Editing a nanobody against ribose 5-phosphate isomerase B

The target is bacterial ribose 5-phosphate isomerase B, an enzyme that interconverts sugar phosphates. The site considered here spans helices and neighbouring loops, mixing acidic side chains with nonpolar ones.

Target sequence: MKIFVGADHAGFELKNVLIDYLKGMGHEVEDKGALEYNESDDFPDFIIPVAREVSMHPNEVKGIVLGGSGQGEAMCANRFKHVRATVYYGKATSLVEEKDSIIKLSRDHNNGNVLSIGARFITADEMKEAVKEWLETPFTEGSRHQPRIDKIDRIQNT

Starting nanobody: QWQLVESGGGLVQAGGSLRLSCTASGFILRRYINGWYRQTAGNEREWVALIFLRGDISYADSVKGRFTISRDNAKNTVYLQMNSLKPEDTAVYYCTANNIMGPEGTKYYWGQGTPVTVSS

Structure prediction before any mutation:
Amino acid sequence: MKIFVGADHAGFELKNVLIDYLKGMGHEVEDKGALEYNESDDFPDFIIPVAREVSMHPNEVKGIVLGGSGQGEAMCANRFKHVRATVYYGKATSLVEEKDSIIKLSRDHNNGNVLSIGARFITADEMKEAVKEWLETPFTEGSRHQPRIDKIDRIQNT
Amino acid sequence: QWQLVESGGGLVQAGGSLRLSCTASGFILRRYINGWYRQTAGNEREWVALIFLRGDISYADSVKGRFTISRDNAKNTVYLQMNSLKPEDTAVYYCTANNIMGPEGTKYYWGQGTPVTVSS
């Protein structure tokens, strides 16, 4: 699968680990930067190119973006039509009898196509586990979830 | 004021070993992500090994099983033990320290580099 990655200075090191991991799984990876560390860089400069690629091919490619908290990165990515970015901070305990992980729900229920990772909040091993599950979890087009996603996609019509 | 100083590079025959050292002054290494990068002639720098803030370690696939990163907190020094060296490992090796903690901004320090040549 083709995967686009991007990170500012806060996600820079974790992006290195992620790229090697994705390539080791057999994915084609394109790094949208930062390619060099710059403590003064601004995260939109690296998330916009990822989100643009996913926006053009929302069912064929995926993006993974990294920052300090991942919050601004997801907000930025979600400004693009057909992008469905979610943020991951590690495993969450359900208060109900939900048996699926938050990662599986982001895919199976929401057709998430950009994963935003907060480098200050998870380890490299936790990231690898989450990314593997995320990439391996399909979305079923035409499921009961599809009409809600279609409503979201219509918001960005001008 | 803040420094990272690498040492231990040199010429070694294929199959040999080297131990690189990197000592920090002016800051405490264990409060940073510690790393080793290398640069071969005509190529961009590539990561080799990283110690993250919780102490978890990652290696690039090309060195996994041959290289070991470690840190001595008392000496404020990070090491790269390089075993079973290959000619492809010939590069300038740089140590790094990256602080991604909190609102004071991120600090990223690079050493000046130590050359390693692995002869056939």
């Amino acid at each position: 699968m083709k995967i686009f990655v991007g990170a500012d200075h806060a996600g820079f090191e974790l992006k290195n680990v992620l790229i090697d991991y994705l390539k080791g799984m057999g994915h084609e990876v394109e790094d949208k930067g930062a390619l060099e560390y710059n403590e003064s860089d601004d995260f939109p400069d690296f998330i916009i190119p990822v989100a643009r690629e996913v926006s053009m091919h929302p069912n064929e490619v995926k993006g993974i973006v990294l920052g300090g908290s991942g919050q601004g990165e997801a907000m930025c990515a979600n400004r693009f039509k057909h992008v469905r970015a979610t943020v991951y901070y590690g495993k969450a305990t359900s208060l109900v009898e939900e048996k699926d992980s938050i990662i599986k729900l982001s895919r199976d229920h929401n057709n998430g196509n950009v994963l935003s990772i907060g480098a200050r909040f998870i380890t490299a091993d936790e990231m690898k586990e989450a990314v593997k599950e995320w990439l391996e979890t399909p979305f079923t087009e035409g499921s009961r979830h599809q009409p809600r996603i279609d409503k979201i996609d219509r918001i960005q019509n001008t | 004021q803040w420094q990272l100083v690498e040492s231990g590079g040199g010429l070694v025959q294929a199959g040999g070993s080297l131990r690189l050292s990197c000592t920090a002054s002016g800051f405490i290494l264990r409060r940073y992500i510690n790393g080793w990068y290398r640069q071969t002639a005509g190529n961009e720098r590539e990561w080799v090994a990283l110690i993250f803030l919780r102490g978890d370690i990652s290696y690039a696939d090309s060195v996994k099983g041959r290289f070991t990163i470690s840190r001595d907190n008392a000496k404020n020094t990070v090491y790269l033990q390089m075993n079973s060296l290959k000619p492809e490992d010939t590069a300038v090796y740089y140590c790094t320290a990256n602080n991604i903690m909190g609102p004071e901004g991120t600090k990223y320090y690079w050493g000046q580099g130590t050359p390693v040549t692995v002869s056939s």

All structures and binding outcomes here are computed rather than measured, so treat them as informed guesses. Each design is built on the best so far, called the reference, and compared with it. Edited residues always belong to the binder. The first reference is the starting nanobody, which has no reliable placement on the target.

The first design puts serine in place of Phe52, a CDR2 residue with no assignable contacts. For predicted binding, this edit is likely a setback. The binder's position remains uncertain, so contacts cannot explain the cost of removing the aromatic ring.

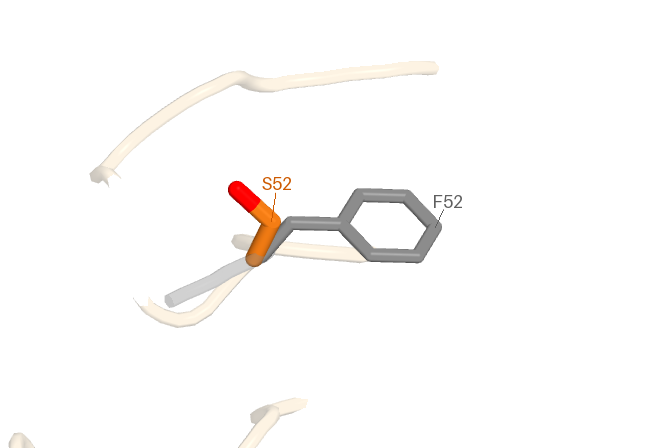
Serine (orange) in place of Phe52 (gray), with the old binder laid onto the new pose and no target residue (otherwise blue) near enough to draw. Dashes in these pictures mark polar contacts in a single prediction; the text goes by what most predictions agree on, which may be fewer bonds.

Next comes lysine in place of Thr96, at the base of CDR3, whose partners are also unknown. With lysine there, the modelled binder appears to underperform the reference. No clear docking emerges to show why the long, charged side chain fares worse.

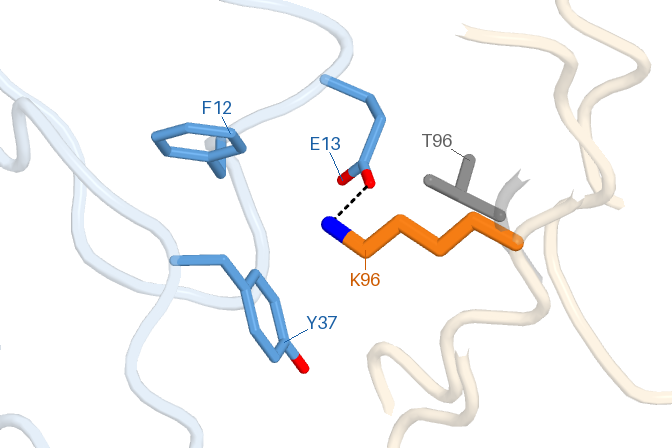
Lysine in place of Thr96, with target Phe12, Glu13 and Tyr37.

Another design combines leucine in place of Asp56 in CDR2 with leucine in place of Thr106 in CDR3, neither position having established contacts. For predicted binding, the pair is detrimental. The complex stays unresolved, and neither loss of polarity can be blamed alone.

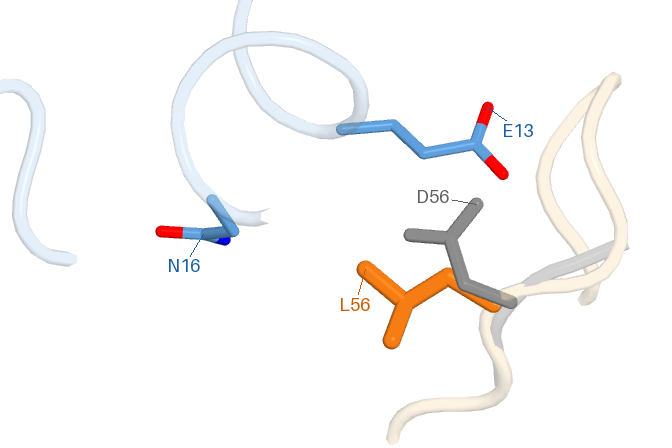
Leucine in place of Asp56, the old binder overlaid on the new pose, with target Glu13 and Asn16.

Threonine in place of Asp56 removes a negative charge from that still unplaced loop. This variant is predicted to bind less strongly. It also lacks a dependable pose, leaving the cause open.

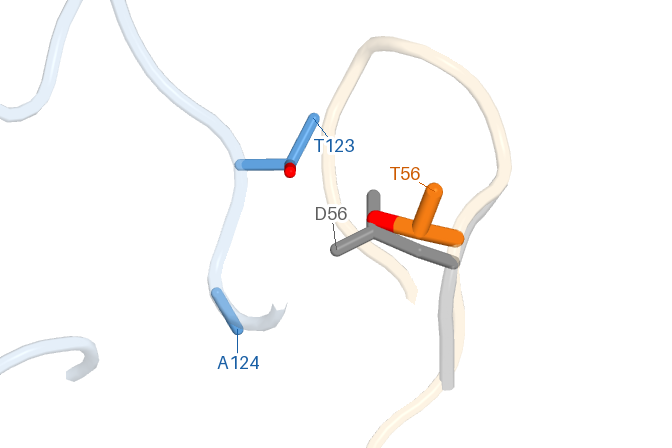
Threonine in place of Asp56, with target Thr123 and Ala124.

Consider aspartate in place of Leu50, a CDR2 residue with no known partner. Relative to the reference, computed affinity is lowered. Added negative charge may suit an acidic surface poorly, but no trustworthy geometry supports that guess.

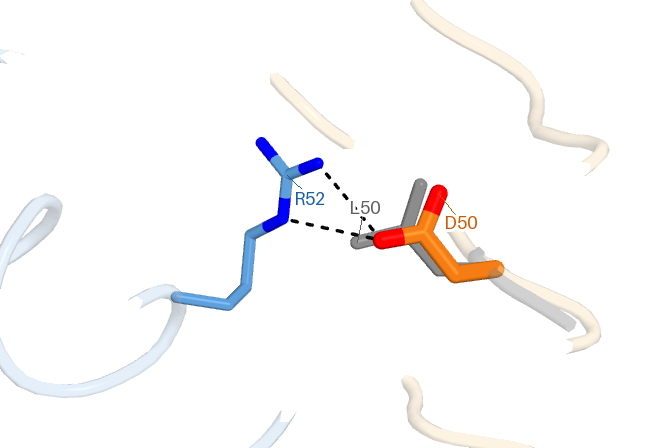
Aspartate in place of Leu50, the old binder overlaid on the new pose, with target Arg52.

In CDR3, asparagine in place of Thr106 and arginine in place of Tyr108 change residues whose contacts are undefined. Together they are likely neutral for predicted binding, and neither is kept. Contacts do become readable: Asn106 hydrogen-bonds to target His9 and rests against it and Glu39, while Arg108 lies against target Phe12 and Tyr37 and forms a salt bridge with Glu13. Plausible contacts alone need not make a better design.

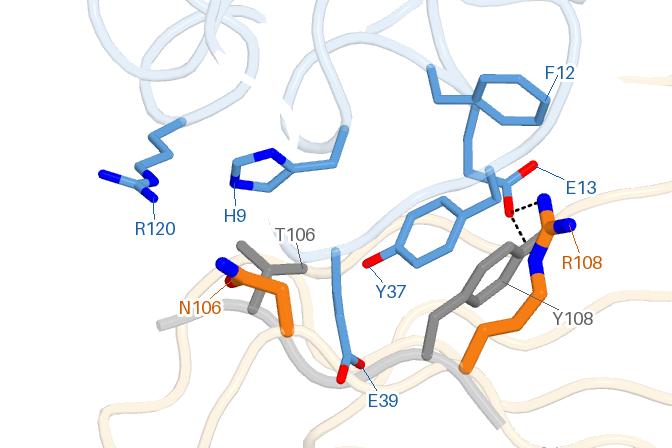
Asparagine in place of Thr106 and arginine in place of Tyr108, with target His9, Phe12, Glu13, Tyr37, Glu39 and Arg120.

Again on the unplaced starting binder, asparagine in place of Asp56 accompanies serine in place of Thr106. The pair is likely a setback for computed binding. Both edits are chemically modest, and without a settled pose their effects cannot be traced.

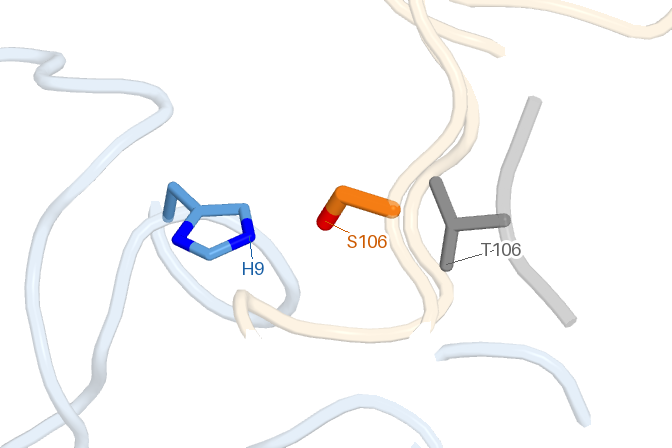
Serine in place of Thr106, the old binder overlaid on the new pose, with target His9.

Isoleucine in place of Ser58 enlarges a CDR2 residue of unknown surroundings. With this edit, the modelled binder appears to underperform the reference. Its placement is too uncertain to show what the branched side chain meets.

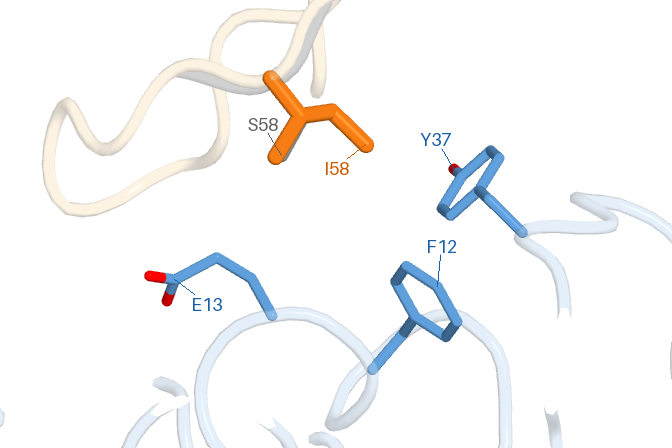
Isoleucine in place of Ser58, the old binder overlaid on the new pose, with target Phe12, Glu13 and Tyr37.

Alanine in place of Ser58 removes the hydroxyl from the same residue. For predicted binding, this edit is beneficial, and the design becomes the reference. The binder now has a defined pose, with Ala58 against target Val17. Since both serine and isoleucine fare worse, this spot probably suits a side chain that is both nonpolar and small.

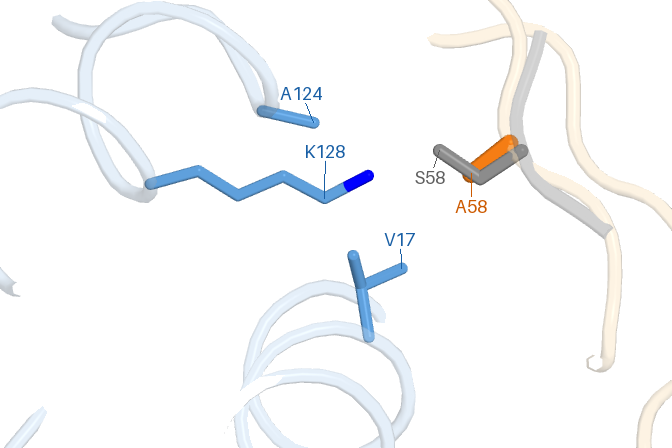
Alanine in place of Ser58, with target Val17, Ala124 and Lys128.

Leucine in place of Tyr108 replaces a residue that hydrogen-bonds to target Glu13 and leans on target Tyr37. This variant is predicted to bind much more strongly and becomes the reference. Leu108 still meets target Tyr37 and adds a hydrogen bond to it from its own backbone.

The wider interface shifts too. The backbone of binder Asp61 gains a hydrogen bond to target Asp20, binder Ile33 and Phe52 leave target Glu13, and binder Tyr37 loses its bond to target Asn16. Binder Glu44 and Asp56 approach the like charges of target Glu36 and Asp125, respectively. The smaller, nonpolar leucine may let the whole binder settle into a position worth those costs.

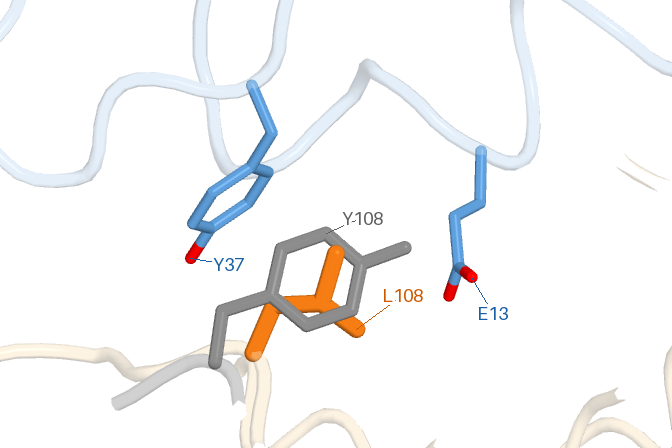
Leucine in place of Tyr108, with target Glu13 and Tyr37.

Consider arginine in place of Lys107, a CDR3 residue that lies against target Glu39 in a salt bridge. Predicted affinity is neither clearly raised nor lowered, so lysine stays. Arginine preserves those contacts and shows a backbone hydrogen bond to target Tyr37. Either positive side chain seems able to serve the glutamate.

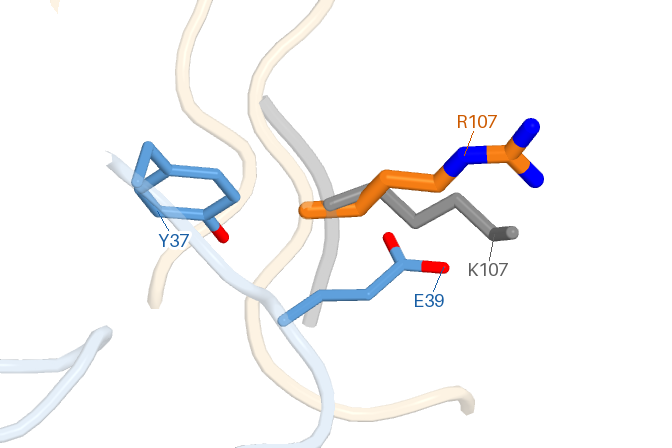
Arginine in place of Lys107, with target Tyr37 and Glu39.

Leucine in place of Arg54 alters a CDR2 residue that touches target Thr123 and forms a salt bridge with target Glu126. Relative to the reference, the edit is likely very detrimental to predicted binding. Leucine keeps the threonine contact but loses the bridge, suggesting that nonpolar packing cannot replace positive charge beside this acidic stretch.

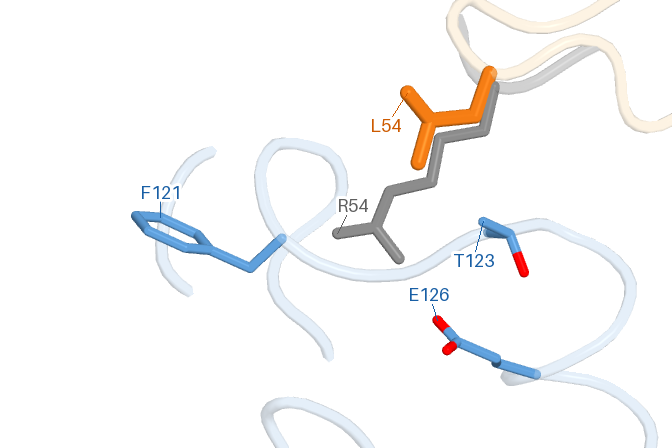
Leucine in place of Arg54, with target Phe121, Thr123 and Glu126.

The next design has lysine in place of Arg54, the partner of target Thr123 and Glu126, and serine in place of Thr106, which rests on target His9. The pair is likely an improvement in predicted binding, and both edits enter the reference. Lys54 touches target Thr123 without a salt bridge, while Ser106 only grazes target His9, Tyr37, Glu39 and Arg120. These contacts do not explain the gain, and neither edit can take sole credit. Comparison with leucine suggests that positive charge at position 54 matters more than that particular bridge.

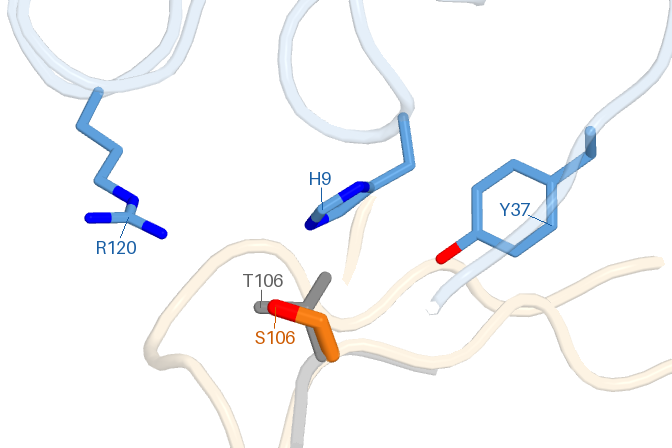
Serine in place of Thr106, with target His9, Tyr37 and Arg120.

Glycine in place of Leu50 comes with histidine in place of Leu108. In the reference, Leu50 sits against target Glu13, and Leu108 holds target Tyr37 through packing and its backbone bond. With both edits, the modelled binder appears to fall far short of the reference.

Gly50 has no lasting contact. His108 stays against target Tyr37 but trades the backbone bond for a hydrogen bond to target Glu13. Binder Ile33, Phe52 and Tyr37 regain the partners they had with Tyr108, while Phe52 loses its packing with target Ala124 and binder Ile100 with target Arg120. This resembles a return to the earlier seating, though either edit could be responsible.

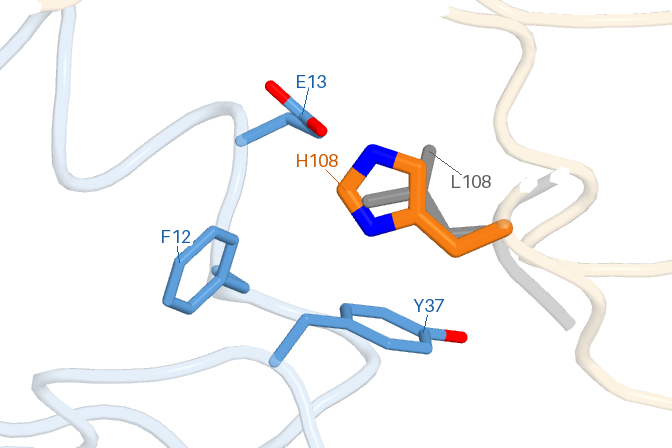
Histidine in place of Leu108, with target Phe12, Glu13 and Tyr37.

Leucine in place of Asp56 now appears alone. The aspartate touches target Thr123 and hydrogen-bonds to the backbone of target Ala124. For predicted binding, the edit is strongly detrimental. Leucine contacts target Thr123, Ala124 and Asp125, and CDR3 gains hydrogen bonds to target His9 and Tyr37, but the bond to Ala124 disappears. A well-placed carboxylate is probably worth more here than broader packing, which fits the earlier losses whenever Asp56 is replaced.

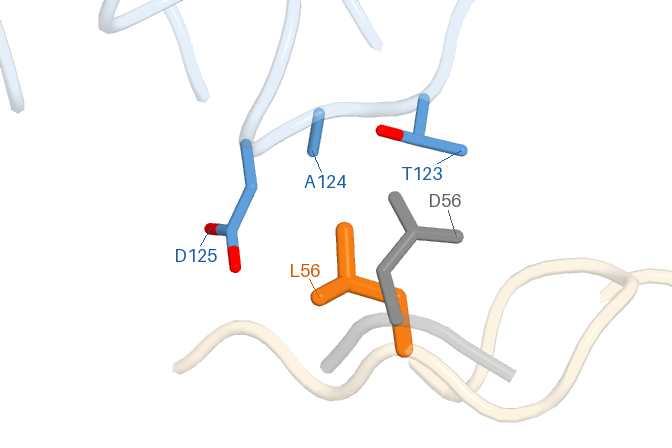
Leucine in place of Asp56, with target Thr123, Ala124 and Asp125.

Glutamate in place of Gly102 changes a CDR3 residue that only brushes target Arg120. The variant is predicted to bind about as strongly as the reference and is not kept. Glu102 likewise skims the arginine without forming a salt bridge, and binder Leu108 loses its backbone bond to target Tyr37. An opposite charge nearby seems to offer little without close pairing.

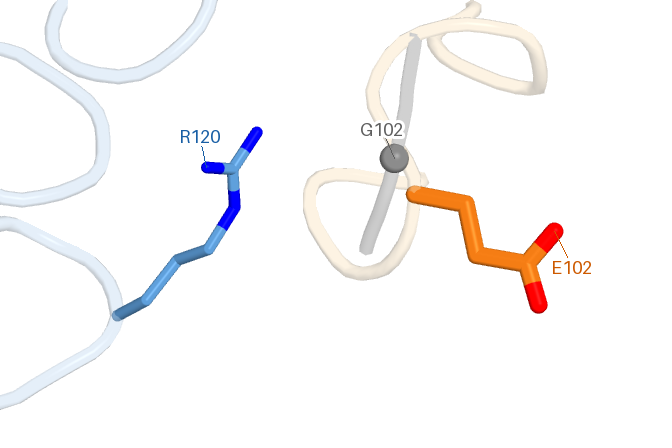
Glutamate in place of Gly102, with target Arg120.

The best design overall carries lysine in place of Arg54, alanine in place of Ser58, serine in place of Thr106 and leucine in place of Tyr108. It is predicted to bind far better than the start, with a confidently modelled interface.

Final sequence: QWQLVESGGGLVQAGGSLRLSCTASGFILRRYINGWYRQTAGNEREWVALIFLKGDIAYADSVKGRFTISRDNAKNTVYLQMNSLKPEDTAVYYCTANNIMGPEGSKLYWGQGTPVTVSS

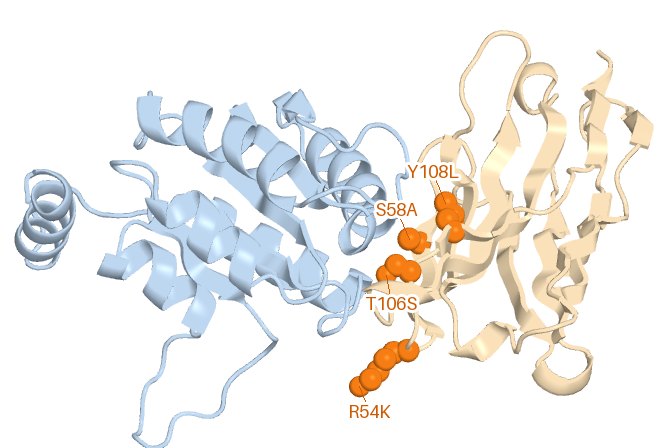
The final complex, with the target pale blue, the binder pale orange and side chains that differ from the start as orange spheres.

The predictions favor a binder that covers the target's helices with well-sized nonpolar side chains. Binder Ala58 meets target Val17, binder Phe52 covers target Leu14, Val17 and Ala124, and framework Trp47 lies along target Asn16, Val17 and Asp20. Target Glu13 is held by packing from binder Leu50 and hydrogen bonds from binder Tyr37 and Asn98. Beside target Thr123, the preference is for a positive residue at binder position 54 and aspartate at 56.

In CDR3, the predictions favor leucine at 108 against target Tyr37 and lysine or arginine at 107 facing target Glu39. Binder Ile100 meets target Ala119 and Arg120, though its role, like those of binder Tyr37, Trp47 and Asn98, is untested by edits. Serine at 106 is supported only alongside Lys54. The changes to avoid, as computed, are leucine at 54, replacing Asp56, branched bulk at 58, lysine at 96, and stripping the nonpolar side chains from 50 or 52.